The target, a 2Fe-2S ferredoxin-type domain-containing protein from Pseudomonadota: MPPLNIVTFEHNGQTIAVEPGTRLIAAARQAGIFITSDCGGAGECGKCFVTIRDAEAPTPLDLRHVPPDRLVDGARLSCQYIVRRDCSVYIPPGKRRLNRFD

The starting antibody Fv, numbered sequentially along each chain: VH: QVQLQQSGAELVRPGTSVKVSCKASGYTFTYYDMQWIKQRPGQGLEWIGVISPGEGGADYNANFKGKATLTADKSSSIVYMQLSSLTSDDSAVYFCARNSRPHFDALAYWGQGTTLTVSS VL: DVVMTQTPLSLPVSLGDQASISCSSSQSLTGVNGVSYLHWYLQKPGQSPKLLIYKASNRASGVPDRFSGSGSGTYFTLKISRVEAEDLGVYFCSQTINYLYTFGGGTKLEIK

This is the structural model for those sequences.
């Protein structure tokens, strides 16, 4: 089996093991966590950003859509963030829907 | 200087509601979450919940769902906690506290506390 | 929930003594980045808690260097090299590995 990366969700302590290259929003969905997004993962709406401990460098879409003062604290678009190593993410209460259809 | 100024002490009757405020200054209000902490004598510290003024919404400790409601007013930089259906178990000191960073890291800044006394 | 256990519950000292307070957790507080998400607070009588040490060993702004934190995994220690009168009060450890903040029961540092 390919090695898995552990994503830890700081808001509830839940973890999920995902294959390398899984997008963070998809890892959250596999864990039953539905992050707010208007653009279906295209990276155009800026609504899906979450805060990642020791985040990878921002992508061009992060730079375009995430407020600059949030970028320095590790905010990244969850729909564009590729899980390449174990990581820990905080998803604020306002960024989570009660179910996938909210 | 980051400051969290809480409303004054409350003396209330059982079965009523109370609303405690926490006015934030010295930082960008919408940038940080605000936590609420309960301290009863002899029981230590208990986390109530968190509000995200910037992203909106709140999460609650299961023990406080239905008891506490967190709201924020961005224009005044005030967070409110309403406690409903008060009983003597709600008598405590309540603190607002801010994380060091937008993560759930250490609580670097604390309000002075609001003492709530629920008396029959 | 992560259970935090502090020892001792009360620590009588003379001024100038070294003091050591322990905190253990029911699960590892090591994050995916290797950081220990364990913090220490001091609450003086009639005051709110004040952050002393964050992430096991880092002193918060304005905290004297006689305070030091150490430990990893499930066991952590706060040391005060020379206790001063301003250090008296109740010390709490806390975890932030997740949003369900939990706190140790406190250790009262007091003059014997």
């Amino acid at each position: 089996m390919p090695p898995l990366n552990i994503v830890t969700f700081e808001h509830n302590g839940q973890t999920i093991a995902v294959e390398p290259g899984t997008r963070l929003i998809a890892a959250a969905r596999q864990a039953g966590i539905f992050i707010t997004s208007d653009c279906g993962g295209a990276g155009e709406c800026g609504k899906c950003f979450v805060t990642i401990r020791d985040a990878e460098a921002p992508t061009p879409l992060d730079l375009r859509h995430v407020p600059p003062d949030r970028l320095v604290d590790g905010a990244r678009l969850s729909c564009q963030y590729i899980v390449r190593r174990d990581c820990s993410v905080y998803i604020p209460p306002g960024k989570r829907r009660l179910n996938r259809f909210d | 200087q980051v400051q969290l100024q809480q409303s004054g002490a409350e003396l209330v009757r059982p079965g009523t509601s109370v609303k405690v405020s926490c006015k934030a200054s010295g930082y960008t209000f919408t940038y940080y979450d605000m936590q609420w902490i309960k301290q009863r004598p002899g029981q230590g510290l208990e986390w109530i919940g968190v509000i995200s003024p910037g992203e909106g919404g709140a999460d609650y400790n299961a023990n406080f769902k239905g008891k506490a409601t967190l709201t924020a007013d961005k224009s005044s930089s005030i967070v409110y906690m309403q406690l409903s259906s008060l009983t003597s178990d709600d008598s405590a000191v309540y603190f607002c506290a801010r994380n060091s960073r937008p993560h759930f890291d250490a609580l670097a800044y604390w309000g002075q506390g609001t003492t709530l006394t629920v008396s029959s | 929930d992560v259970v935090m256990t502090q020892t001792p519950l009360s620590l009588p000292v003379s001024l100038g003594d070294q003091a050591s307070i322990s905190c253990s957790s029911s699960q590892s507080l090591t994050g995916v980045n290797g950081v220990s998400y364990l913090h220490w607070y001091l609450q003086k009588p009639g005051q709110s808690p004040k952050l002393l040490i964050y992430k096991a060993s880092n002193r918060a702004s304005g905290v004297p260097d006689r305070f030091s934190g150490s430990g990893s995994g499930t066991y952590f220690t706060l040391k005060i090299s020379r206790v001063e009168a301003e250090d008296l009060g109740v010390y709490f450890c806390s975890q932030t590995i997740n949003y369900l903040y939990t706190f140790g029961g406190g250790t009262k540092l007091e003059i014997k």

The site combined charged side chains with exposed rings. The heavy chain met target Asp69, Arg70 and Asp73, along with Tyr90, Pro93 and Arg96. The light chain reached target Glu10 and Asp86 through Ser88, and both chains touched target Arg53. All structures and effects on binding were computed, not measured. Each mutant was compared with the parent sequence, meaning the best design up to that point.

With glutamine in place of heavy-chain Tyr31, modelled binding moved downward. The tyrosine had rested against target Asp69 and Arg70, whereas glutamine only grazed Arg70. The broad ring probably supplied packing that an amide could not.

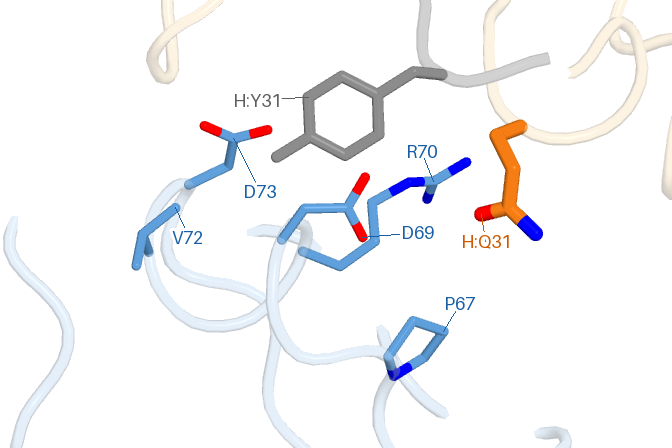
Glutamine (orange) in place of heavy-chain Tyr31 (gray), with target residues including Asp69 and Arg70 in blue. Each close-up shows one of several predicted models, with close polar atoms joined by dashes; the discussion ignores those that don't recur across predictions.

Leucine in place of heavy-chain Asp33, alanine in place of heavy-chain Pro102 and threonine in place of light-chain Tyr99 were predicted to make a poorer binder. The aspartate had hydrogen-bonded to target Tyr90, the proline had touched target Asp73, and the tyrosine had lain along target Glu10 through Asn12. The mutant could not be placed reliably, so the cause remained unclear.

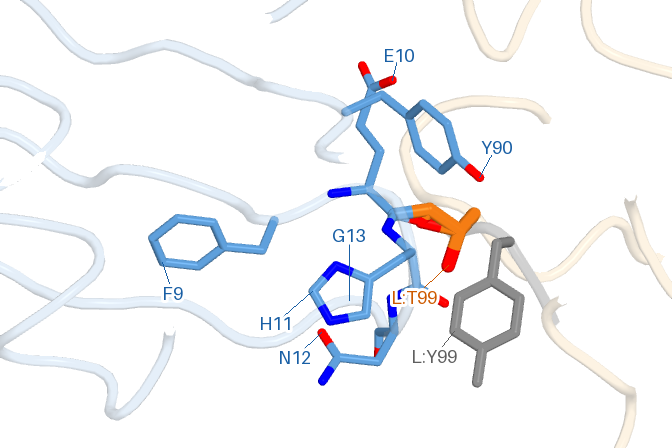
Threonine in place of light-chain Tyr99, with target Glu10, His11 and Asn12.

Alanine in place of heavy-chain Gly57, with tyrosine in place of heavy-chain Phe104, seemed favorable to predicted binding, and both were carried forward. Alanine settled against target Pro93, which glycine had only brushed. The ring at 104 shifted from target Tyr90 to Thr51 and Asp73, and a backbone hydrogen bond to target Arg53 disappeared. Heavy-chain Val50, Ser52 and Arg101 gained contacts while Glu55 and Pro102 lost some, so the benefit may have reflected a wider adjustment of the loops.

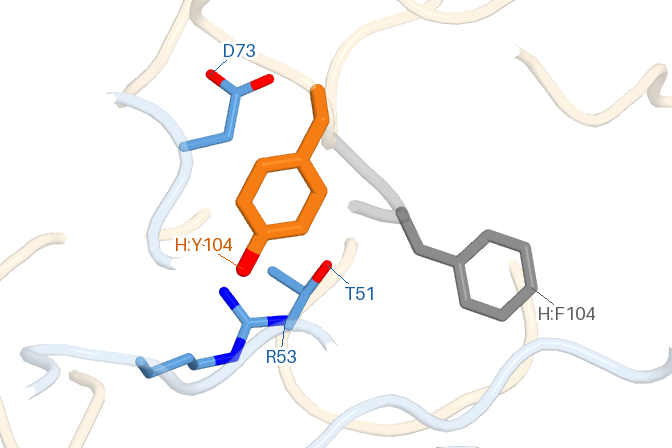
Tyrosine in place of heavy-chain Phe104, the old binder overlaid on the new pose, with target Thr51, Arg53 and Asp73.

With glutamine in place of heavy-chain His103, the computed interface became weaker. Histidine by now only skimmed target Asp73, and glutamine made no firm contact. The cost appeared indirect: heavy-chain Arg101 and Tyr104 lost packing on target Asp69 and Thr51, respectively, and light-chain Tyr37 lost its hydrogen bond to target Arg53.

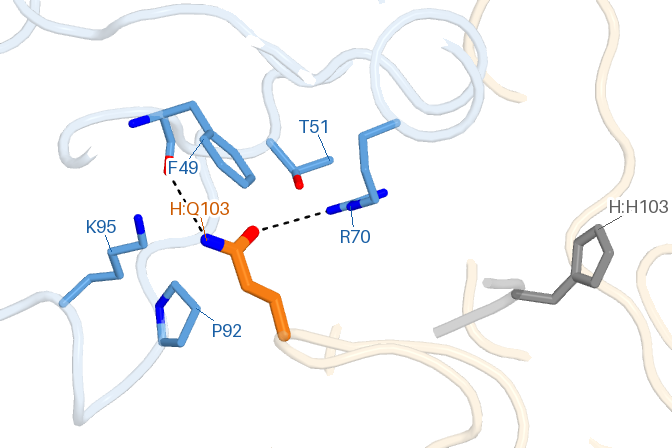
Glutamine in place of heavy-chain His103, the old binder overlaid on the new pose, with target Thr51, Arg70 and Pro92.

Serine in place of light-chain Thr96 moved modelled binding neither up nor down, and was not kept. Both residues made a backbone hydrogen bond to target Arg53, which apparently did not need threonine's methyl group.

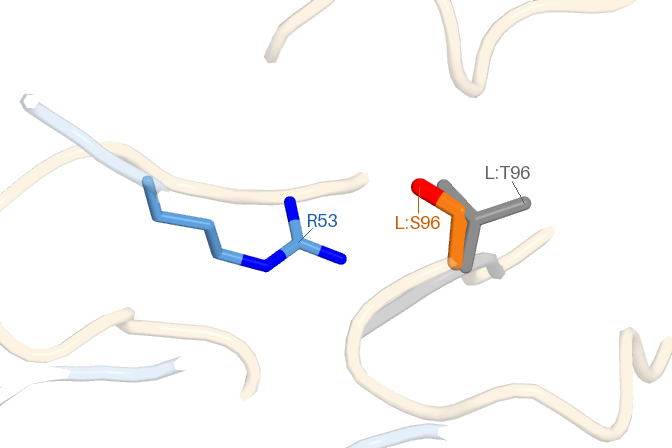
Serine in place of light-chain Thr96, with target Arg53.

Leucine in place of heavy-chain Ala57 and tryptophan in place of heavy-chain Asp59 were predicted to leave a far poorer binder. Both original residues had leaned on target Pro93, and the aspartate had formed a salt bridge with target Arg96. No trustworthy pose emerged, but crowding and the missing charge were plausible causes.

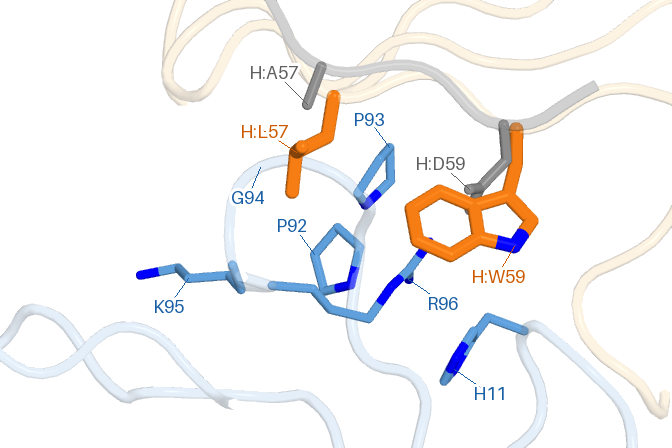
Leucine and tryptophan in place of heavy-chain Ala57 and Asp59, overlaid on the earlier pose, with target Pro93 and Arg96.

Glutamate in place of heavy-chain Tyr31, with isoleucine in place of heavy-chain Val50, seemed strongly unfavorable to computed binding. In the parent sequence, tyrosine lightly touched target Arg70 and valine sat against target Pro93. The mutant's placement was uncertain, and neither substitution could be blamed alone.

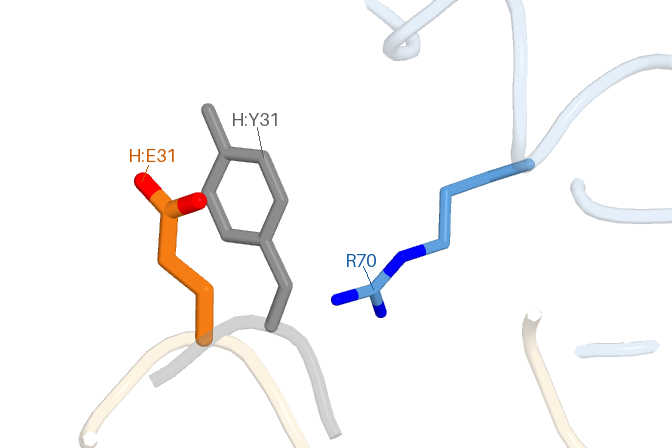
Glutamate in place of heavy-chain Tyr31, with target Arg70.

With glutamate in place of heavy-chain Asp33, histidine in place of light-chain Gly31 and phenylalanine in place of light-chain Val32, the predicted interface became stronger. All three entered the parent sequence. Glutamate traded a hydrogen bond to target Tyr90 for packing against Pro92. Where glycine had made no lasting contact, histidine met target Arg53 and Ser88, hydrogen-bonding to the serine. Phenylalanine covered target Asp86 as well as Cys87, valine's former partner. The rings probably filled unused surface, though no substitution was tested separately.

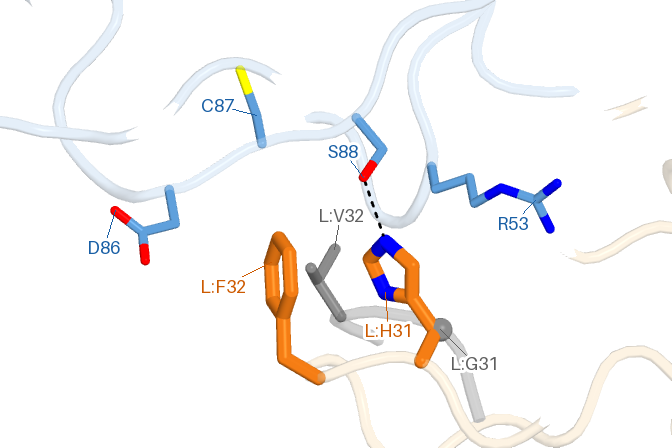
Histidine and phenylalanine in place of light-chain Gly31 and Val32, with target Arg53, Asp86, Cys87 and Ser88.

Isoleucine in place of heavy-chain Ala58 sent modelled binding sharply downward. Alanine had scarcely reached target Pro93, and the mutant gave no dependable pose, so contacts did not explain the loss.

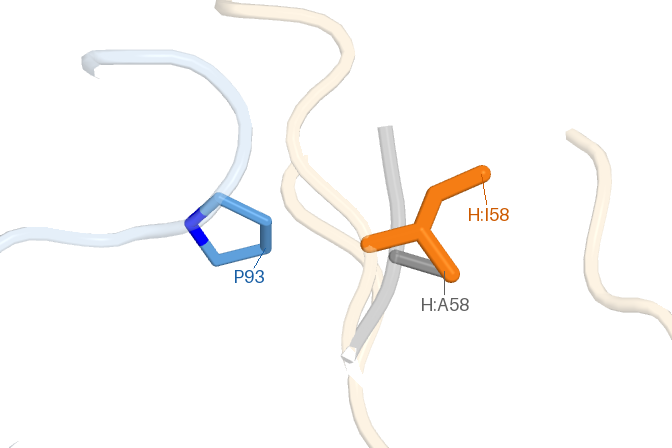
Isoleucine in place of heavy-chain Ala58, overlaid on the earlier pose, with target Pro93.

Serine in place of heavy-chain Asp59, histidine in place of light-chain Phe32 and tryptophan in place of light-chain Ile97 were predicted to give a much poorer binder. Serine still touched target Pro93 but lacked the salt bridge to Arg96. Histidine gave up phenylalanine's close fit on target Asp86 and Cys87, and light-chain His31 lost its packing on target Ser88. Tryptophan preserved the backbone hydrogen bond to target Arg53. Lost charge pairing and looser packing may both have contributed.

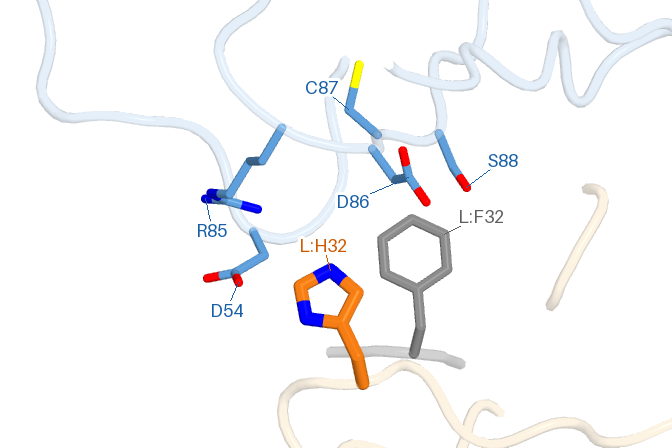
Histidine in place of light-chain Phe32, with target Asp86, Cys87 and Ser88.

Lysine in place of heavy-chain Ala58 appeared highly unfavorable to predicted binding. Again the complex was too uncertain to compare with alanine's faint contact on target Pro93. Since a hydrophobic and a charged replacement fared alike, the loop probably needed a small residue here.

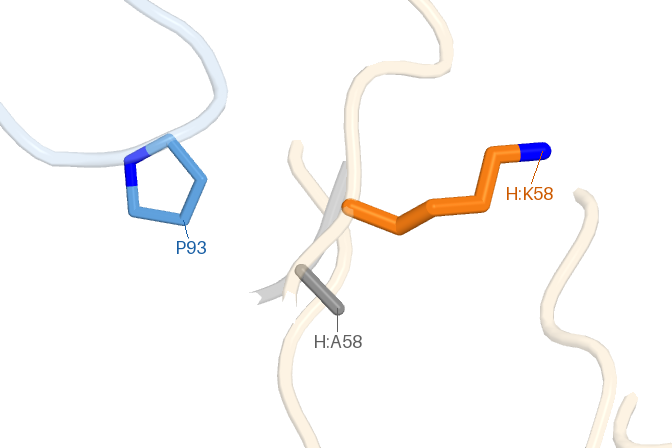
Lysine in place of heavy-chain Ala58, with target Pro93.

With phenylalanine in place of light-chain Asn98, the computed interface became neither stronger nor weaker, and asparagine stayed. Glancing contacts with target Glu10 and Arg53 gave way to packing on Gly13, a new contact that brought no evident benefit.

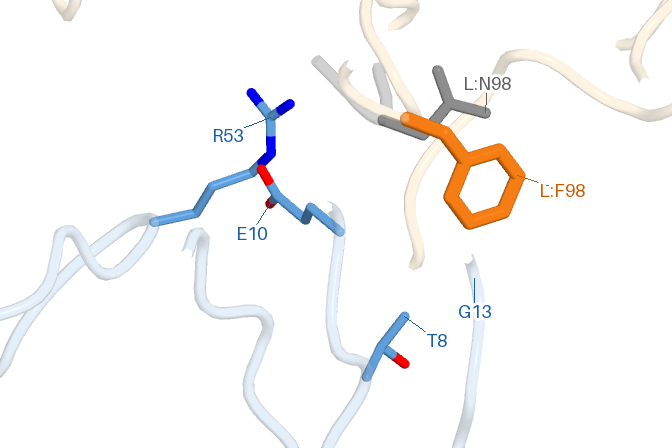
Phenylalanine in place of light-chain Asn98, with target Glu10, Gly13 and Arg53.

Phenylalanine in place of light-chain Tyr37 left modelled binding about level, and was not adopted. Either ring lay against target Arg53, although heavy-chain Tyr104 lost its packing on target Thr51 in the mutant. The hydroxyl seemed dispensable in this parent sequence.

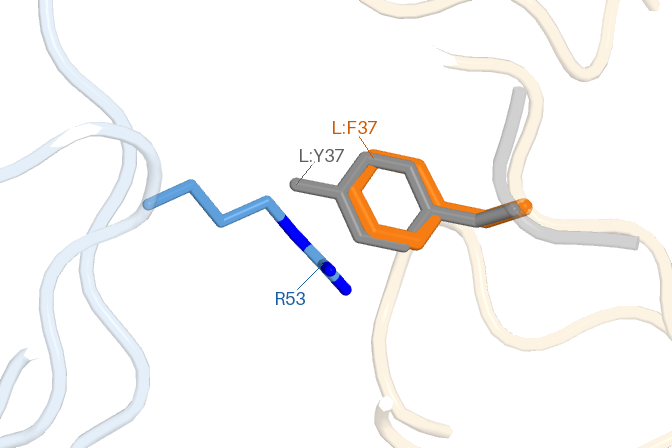
Phenylalanine in place of light-chain Tyr37, with target Arg53.

Asparagine in place of light-chain Ser36 was predicted to make a better binder, and was kept. Neither residue consistently touched the target, so contacts offered no explanation. An effect on loop shape was one possibility.

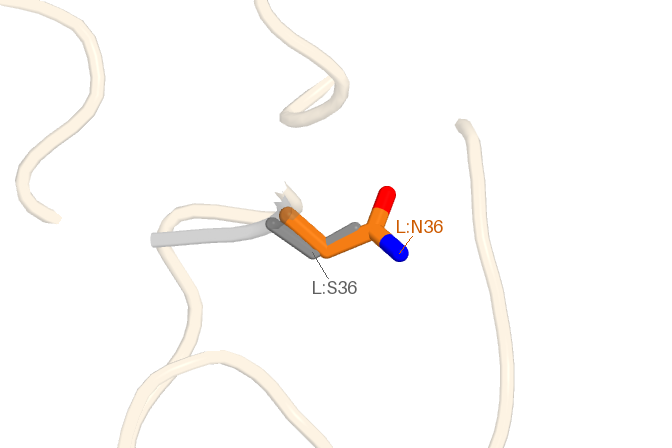
Asparagine in place of light-chain Ser36, with no target residue near enough to draw.

Glycine in place of heavy-chain Ala57, leucine in place of heavy-chain Arg101 and arginine in place of light-chain Tyr99 seemed unfavorable to computed binding. Packing on target Pro93 thinned, and leucine gave up the salt bridge to target Asp69 and the contact with Val72. The new arginine retained tyrosine's packing on target Glu10 and Tyr90 and added a salt bridge to Glu10, but brought positive charge near target Arg53. The gains, including a hydrogen bond from heavy-chain Glu33 to target Tyr90, apparently fell short of these costs.

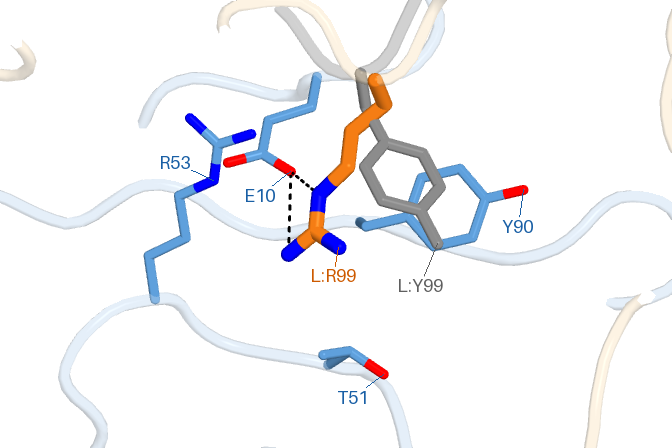
Arginine in place of light-chain Tyr99, with target Glu10, Arg53 and Tyr90.

With glutamate in place of light-chain Asn33, the predicted interface became far weaker. Asparagine had brushed target Arg53 and Asp54, while glutamate brushed only Asp54. Repulsion between the carboxylates was plausible, though such faint contacts could not establish it.

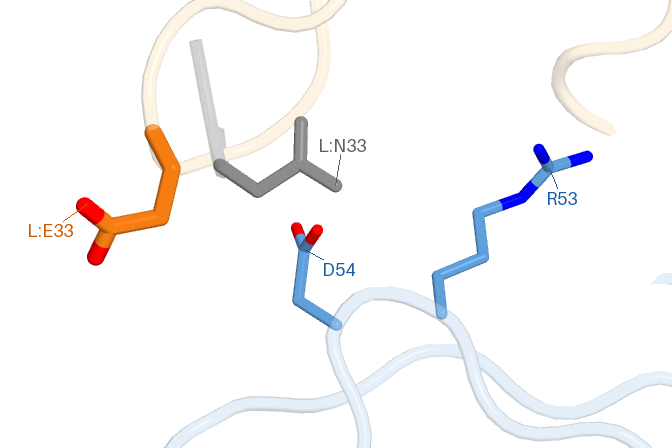
Glutamate in place of light-chain Asn33, with target Arg53 and Asp54.

The best design overall carried heavy-chain Glu33, Ala57 and Tyr104 with light-chain His31, Phe32 and Asn36. Its interface was modelled with confidence, and its predicted binding was far better than that of the starting antibody.

Its sequence: VH: QVQLQQSGAELVRPGTSVKVSCKASGYTFTYYEMQWIKQRPGQGLEWIGVISPGEGAADYNANFKGKATLTADKSSSIVYMQLSSLTSDDSAVYFCARNSRPHYDALAYWGQGTTLTVSS VL: DVVMTQTPLSLPVSLGDQASISCSSSQSLTHFNGVNYLHWYLQKPGQSPKLLIYKASNRASGVPDRFSGSGSGTYFTLKISRVEAEDLGVYFCSQTINYLYTFGGGTKLEIK

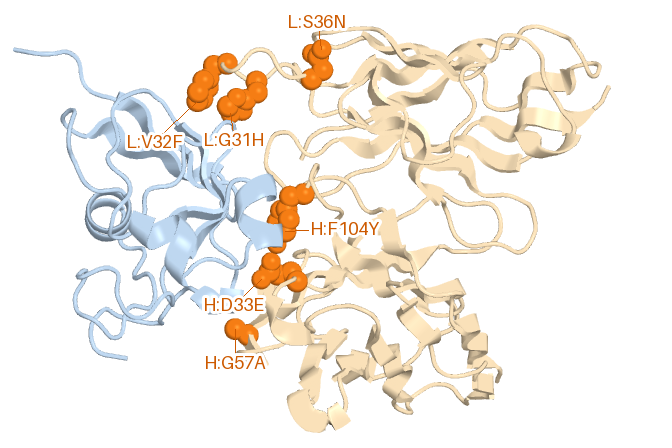
The whole final complex, with the target pale blue, the binder pale orange and the substituted side chains as orange spheres.

Taken together, the predictions favored compact side chains around target Pro93, namely heavy-chain Val50, Ser52, Ala57 and Ala58. They favored complementary charges, with heavy-chain Asp59, Arg101 and Asp105 facing target Arg96, Asp69 and Arg53, respectively, although none of these pairs was tested alone. Rings carried much of the remaining interface: heavy-chain Tyr31 and Tyr104 near target Arg70, light-chain His31 and Phe32 along target Asp86 through Ser88, light-chain Tyr99 on target Glu10 and Tyr90, and tyrosine or phenylalanine at light-chain position 37 on target Arg53. Heavy-chain His103 and light-chain Asn36 were preferred despite little or no direct contact. The predictions argued most clearly against bulk at heavy-chain position 58 and glutamate at light-chain position 33, and more tentatively against giving up an existing salt bridge.